An aspartate on one of the target's helices stood out at this site, drawing in both an arginine and a lysine from the starting nanobody. The target was a DUF600 family protein from Eubacteriales, possibly a single domain of it. Nothing was measured at the bench: all structures and binding effects are computational predictions.

Target sequence: MIFEDAFTEKQSEIISMFLEVIGDNVDTIYVFIQSDEWSAMETCAFGVKGSILGNLEAGISDKDILEIFDVIEDEIIPELEDICKEYDMPMPQEFRYVYNVASGAFDSNYRYGEELSALEDYNSGIEAQKWIDSFKV

Starting nanobody, numbered sequentially: QVQLVESGGGLVQAGGSLRLSCTASGRTIDEFRIAWFRQAPGKEREFLATVKMPKFSTYYMDSVKGRFTISRDKGKNTVYLQMDSLKPEDTAVYYCTASEGSFDDPEYWGQGTQVTVSS

Co-folded model of the target and the binder:
Amino acid sequence: MIFEDAFTEKQSEIISMFLEVIGDNVDTIYVFIQSDEWSAMETCAFGVKGSILGNLEAGISDKDILEIFDVIEDEIIPELEDICKEYDMPMPQEFRYVYNVASGAFDSNYRYGEELSALEDYNSGIEAQKWIDSFKV
Amino acid sequence: QVQLVESGGGLVQAGGSLRLSCTASGRTIDEFRIAWFRQAPGKEREFLATVKMPKFSTYYMDSVKGRFTISRDKGKNTVYLQMDSLKPEDTAVYYCTASEGSFDDPEYWGQGTQVTVSS
């Protein structure tokens, strides 16, 4: 198994958890994950008929979302760190996912600690909101 | 058992900032999931944000994302809620909570601190 296969398999697990909790009304899943040695922040949004909604407006409970984020933090992130260490690859500190439910199209983007530490006033909550807002018409 | 005391509430002009503190005694805050709630008069209690330890993992509701930030001072056994760009709609009693499990049924609640945002 090569690095890209192992890494992509973990990303697919994240999307699969969201697919288990969304309703038929959701057409797009947006996931933002920031994680480093000291802290983490996860958030998400959902495309519904041309609008981008929070989980409650999209019909998904806070409990379901936080359970997914707990699995991401407690299981997925440590496994990704182990994969990166095994293959001598850098571990991303910021993950941005866009998943189209109908087509299965999956767009992932990463930023790394060197890039993030160069930002003077980095705030993951602000970054996530700006990113999600960039998809709004 | 753990006891939580909020402080830092008060009156502030719209667009202003406040920092709320949640200080724990009896046990360390690192043992718990800490969450902030608020309740305006005549409204249901509203979940705002949570942090899970030991890795400081945060989650914010859309209404406060980018405006509110949770932080910690381990030496003071304290969690903070930094509230920026305050709006009159943020007027409420703010509660700090601690749970050993799910955020939606916290075992421990602070007494609350009043935040009033004037227009």

That aspartate, target Asp70, paired with binder Arg33 in CDR1 and Lys52 in CDR2. Nearby, binder Tyr59 rested against the target's helical Ile65, Leu66 and Phe69, while CDR2 made backbone hydrogen bonds to the target strand at Ala40 and Glu42. Every swap below was in the binder, made on the best design so far and compared with it.

The first design combined p.Phe56Met in CDR2 with p.Phe103Leu in CDR3, and predicted binding was essentially unchanged. Met56 kept the backbone bond to target Ala40, added one to Trp38 and touched Ser39. Leu103 still met target Leu66 but no longer reached Asp62 or Lys63. Gains and losses may have cancelled, and neither swap was kept.

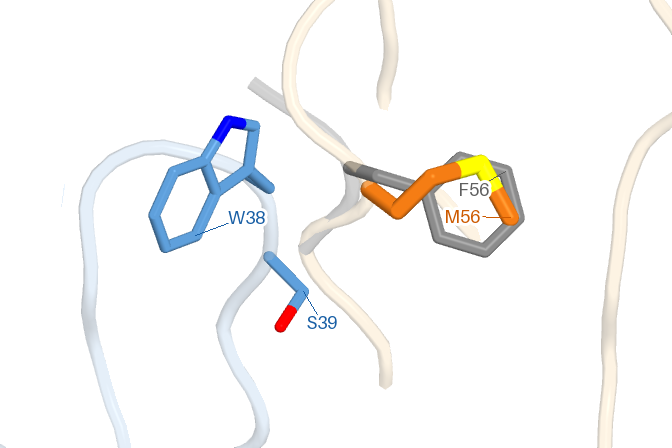
The p.Phe56Met swap beside target Trp38 and Ser39, with the old side chain gray, the new one orange and target residues blue. Only one of the repeated predictions is pictured each time, with dashes for its possible hydrogen bonds; the text goes by what most predictions agree on, which may be fewer bonds.

The CDR2 swap p.Thr58Met was computed to be favorable. Methionine gave up threonine's extra hydrogen bond to the backbone of target Ala40, but kept the backbone pairing and settled against target Met41. Binder Lys55 also gained a backbone bond to target Ser39. A longer nonpolar side chain probably suited the neighboring methionine, and this became the best design so far.

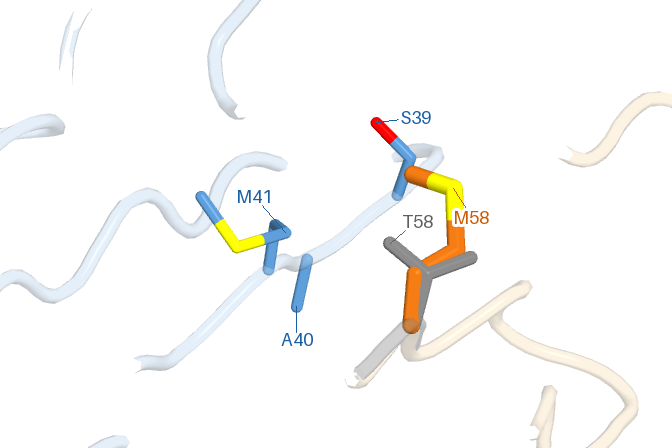
The p.Thr58Met swap with target Ser39, Ala40 and Met41.

Together, p.Thr50Pro and p.Tyr59Gly in CDR2 were predicted to diminish binding sharply. Thr50 had touched target Leu66, and Tyr59 had hydrogen-bonded to Asn55 while covering the helix's hydrophobic patch. No reliable complex emerged. Losing the ring or distorting the backbone with proline could each have been responsible, and both swaps were dropped.

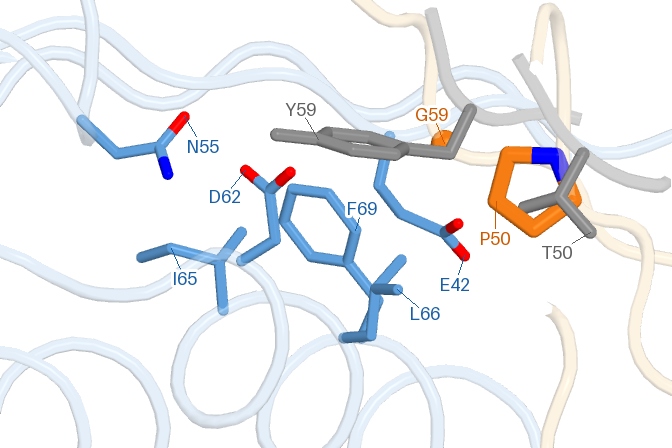
The p.Tyr59Gly and p.Thr50Pro swaps near target Asn55, Ile65, Leu66 and Phe69.

With p.Lys52Arg and p.Pro54Glu, both in CDR2, predicted binding improved. Arg52 preserved the salt bridges to target Asp70 and Asp74 and lay against Asp70. Position 54 made no lasting contact before or after, and binder Lys55 loosened its hold on target Asp36 and Ser39. Arginine's broad charged group may fit the acidic pair well, but the swaps were not separated. Both were carried forward.

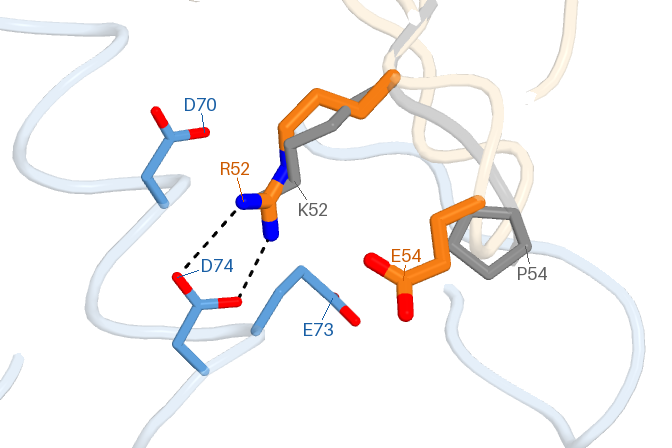
The p.Lys52Arg and p.Pro54Glu swaps with target Asp70, Glu73 and Asp74.

The design carrying p.Phe56Trp was expected to be a weaker binder. Tryptophan reproduced phenylalanine's contacts with target Ser39 and Ala40. Binder Ser57 moved against Ala40, but Lys55 lost a salt bridge to target Glu73, suggesting that the larger ring disturbed its neighbors. Phe56 stayed.

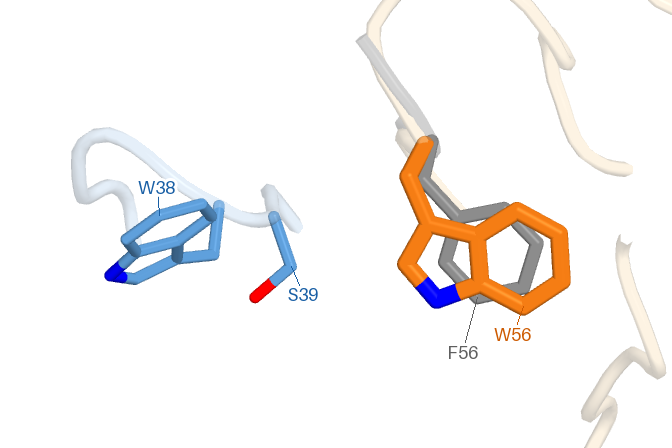
The p.Phe56Trp swap beside target Trp38 and Ser39.

In CDR3, p.Phe103Trp left predicted binding about where it was. The new ring kept contact with target Asp62 and Leu66 and lost Lys63. The extra bulk brought no evident benefit and was not retained.

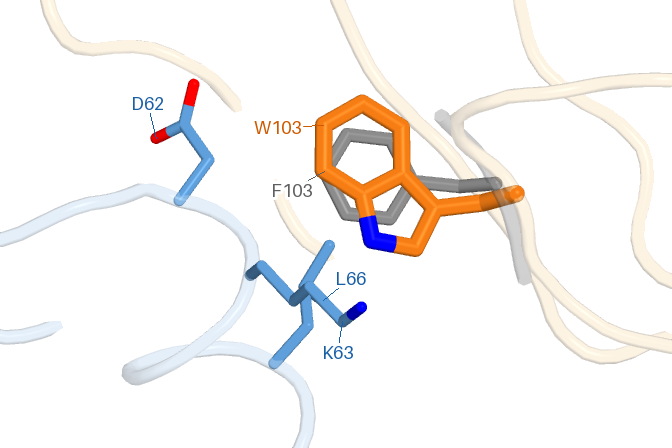
The p.Phe103Trp swap facing target Asp62, Lys63 and Leu66.

Pairing p.Arg33Tyr with p.Phe56Gly was computed to be strongly unfavorable. The nanobody could no longer be placed with confidence. Tyrosine lacked the charge that had paired with target Asp70, while glycine removed the ring beside Ser39 and may have made CDR2 more flexible. Either could explain the result, and both were discarded.

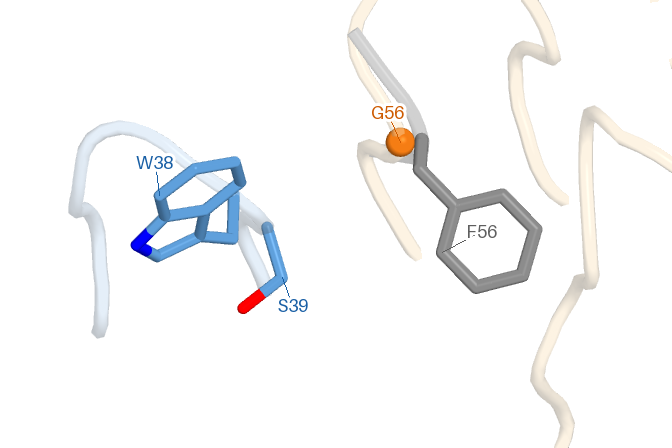
The p.Phe56Gly swap next to target Trp38 and Ser39.

For p.Arg33Phe with p.Tyr59Trp, predicted binding was greatly reduced. Again the bound position was uncertain. Phenylalanine could not form the salt bridge to target Asp70, and tryptophan put a bulkier ring, without tyrosine's hydroxyl, where the hydrophobic patch had been covered. Their effects could not be separated, and neither was kept.

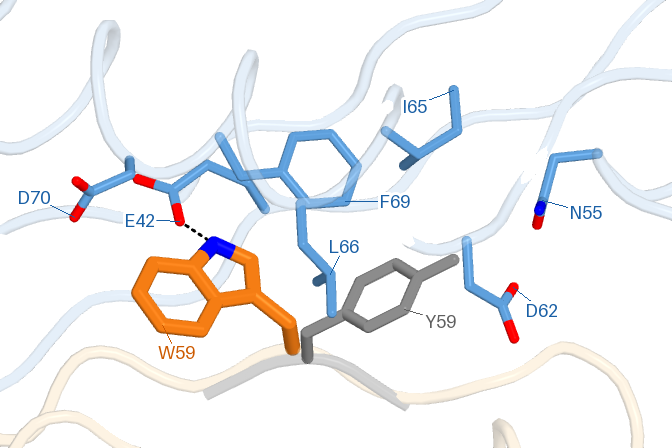
The p.Tyr59Trp swap among target Asn55, Ile65, Leu66 and Phe69.

The adjacent CDR2 swaps p.Phe56Leu and p.Ser57Asn were predicted to diminish binding. Leu56 held the same contacts as phenylalanine, and Asn57, like serine, only grazed target Ala40 and Glu73. Binder Lys55 recovered contacts with target Asp36 and Ser39, while Arg52 stopped lying against Asp70. These shifts did not clearly explain the decline, and the pair was set aside.

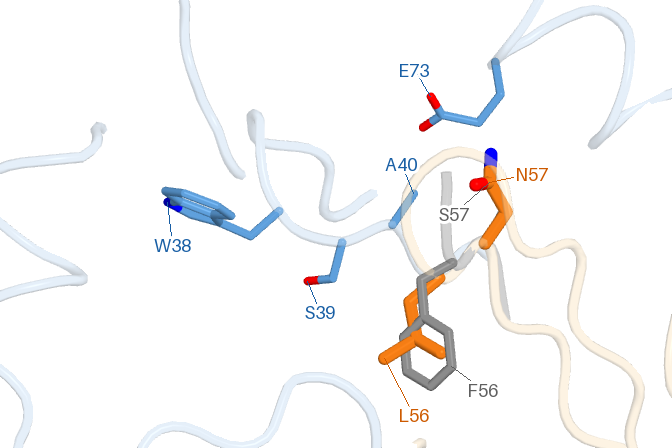
The p.Phe56Leu and p.Ser57Asn swaps with target Trp38, Ser39, Ala40 and Glu73.

A design with p.Ser57Phe in CDR2 and p.Pro106Val in CDR3 was expected to be a stronger binder. Where serine had hardly reached the target, Phe57 nestled between Ala40 and Glu42 on the strand and Leu66, Phe69, Asp70 and Glu73 on the helix. Binder Lys55 gained contacts too, although Thr50 left target Leu66, Arg52 eased off Asp70 and Tyr59 lost its bond to Asn55. Position 106 had no persistent contact in either form. Filling the gap between strand and helix was the likely benefit, though Phe57 was never tested alone. This became the best design so far.

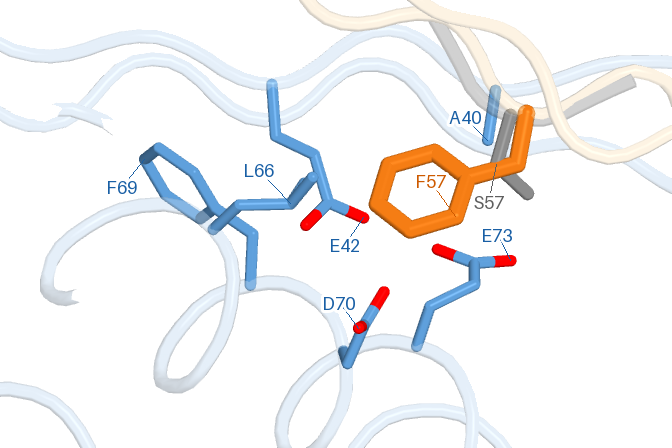
The p.Ser57Phe swap amid target Ala40, Glu42, Leu66, Phe69, Asp70 and Glu73.

Combining p.Lys55Arg with p.Phe103Met reduced predicted binding considerably. Arg55 kept the hydrogen bonds and the salt bridge to target Glu73, adding a bridge to Glu81 and a backbone bond to Ala40. However, it lost lysine's close fit against Asp36, Glu37, Ser39 and Glu73, and Met103 touched only target Leu66. Lost packing may have outweighed the new polar contacts. Neither swap was adopted.

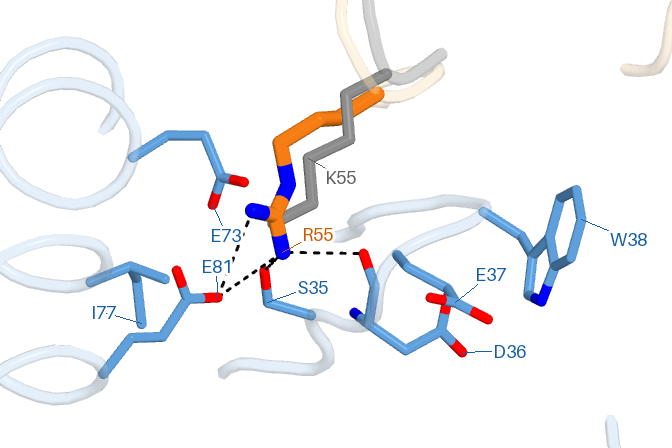
The p.Lys55Arg swap near target Ser35, Asp36, Glu37, Glu73 and Glu81.

On its own, p.Ser102Asp in CDR3 was computed to be highly unfavorable. Serine had only brushed target Lys63, whereas aspartate formed a salt bridge with it, and minor contacts shifted elsewhere. The contacts did not account for so large a loss. Binder Asp104 already paired with Lys63, so crowding of negative charge was one possibility. Ser102 was retained.

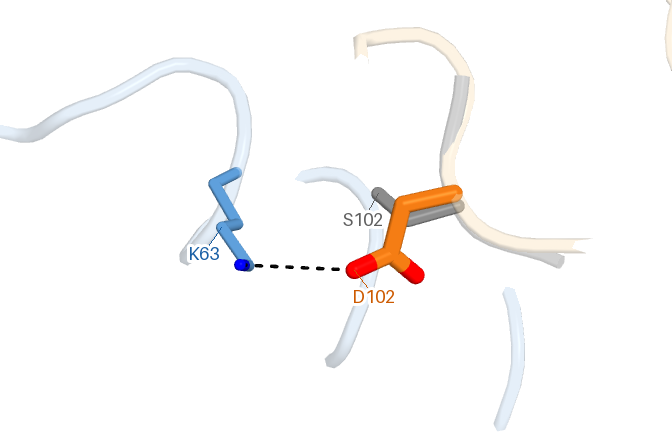
The p.Ser102Asp swap beside target Lys63.

The design bearing p.Arg33Lys and p.Phe103Tyr was expected to be a much weaker binder. It yielded no dependable arrangement on the target. Lysine kept the charge but may have lacked arginine's reach to target Asp70, and tyrosine added a hydroxyl to the ring beside Asp62, Lys63 and Leu66. Both seemingly conservative swaps were dropped.

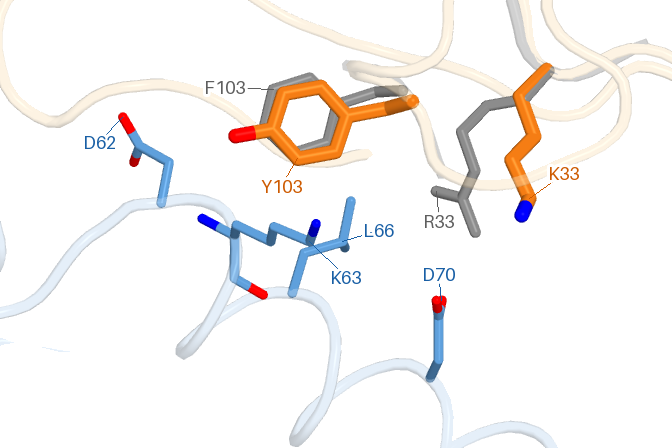
The p.Phe103Tyr and p.Arg33Lys swaps, overlaid on the earlier design's pose, with target Asp62, Lys63, Leu66 and Asp70.

The single swap p.Arg33Trp was predicted to diminish binding severely. With a bulky neutral ring replacing the partner of target Asp70, no convincing complex formed. This isolated position 33 and suggested that arginine's charge and shape mattered. Arg33 stayed.

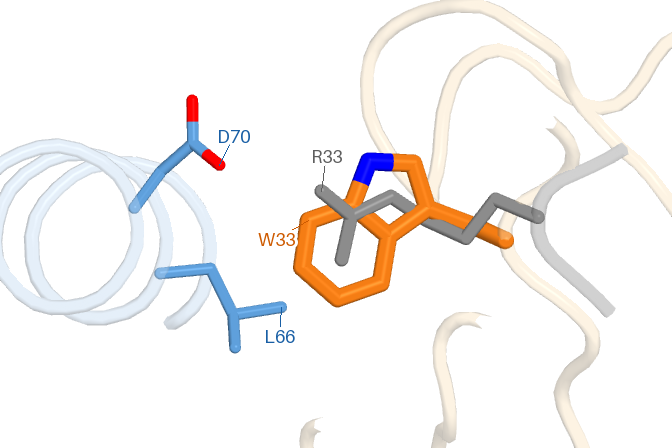
The p.Arg33Trp swap near target Leu66 and Asp70.

Predicted binding was steeply reduced by p.Tyr59His with p.Asp104Gly. By then Tyr59 hydrogen-bonded to target Asp62 as well as covering the hydrophobic patch, and Asp104 in CDR3 bridged to target Lys63. The variant's placement was unreliable, perhaps because of the smaller, more polar ring, the missing charge, or both. Neither swap was kept.

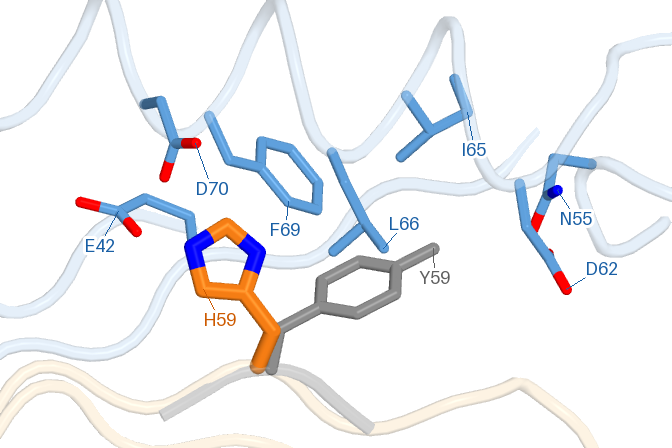
The p.Tyr59His swap among target Asp62, Ile65, Leu66 and Phe69.

The best design overall carried p.Lys52Arg, p.Pro54Glu, p.Ser57Phe, p.Thr58Met and p.Pro106Val. It was expected to be a far stronger binder than the starting nanobody, with a confidently modelled interface.

Final sequence: QVQLVESGGGLVQAGGSLRLSCTASGRTIDEFRIAWFRQAPGKEREFLATVRMEKFFMYYMDSVKGRFTISRDKGKNTVYLQMDSLKPEDTAVYYCTASEGSFDDVEYWGQGTQVTVSS

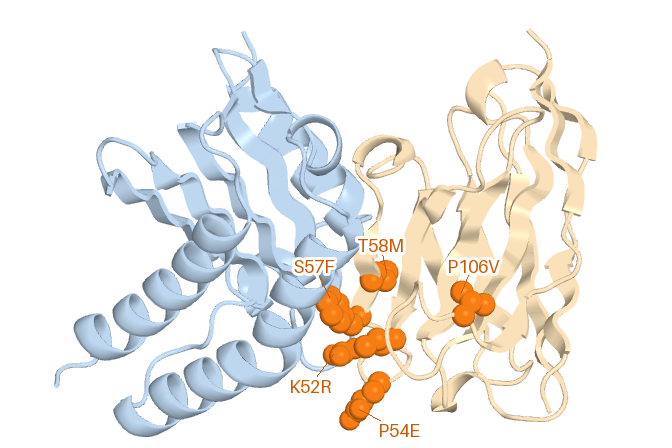
The final complex, with the target pale blue, the binder pale orange and side chains that differ from the start as orange spheres.

The predictions favored a binder that met the acidic helix with positive charge: Arg33 at target Asp70, Arg52 at Asp70 and Asp74, and Lys55 at Glu73 and the neighboring loop. They favored CDR2 backbone pairing with the target strand, nonpolar Met58 against target Met41, and aromatic Phe57 and Tyr59 over target Leu66 and Phe69. Binder Phe56 was not bettered, and position 103 tolerated tryptophan without gain.

The changes to avoid were tryptophan at binder position 56, aspartate at 102 and replacement of Arg33. Every design altering Tyr59 also fared badly, though always alongside another swap. Extra salt bridges did not guarantee better predicted binding, and the gains came in designs that kept the existing charge pairs while adding close side-chain contact from CDR2.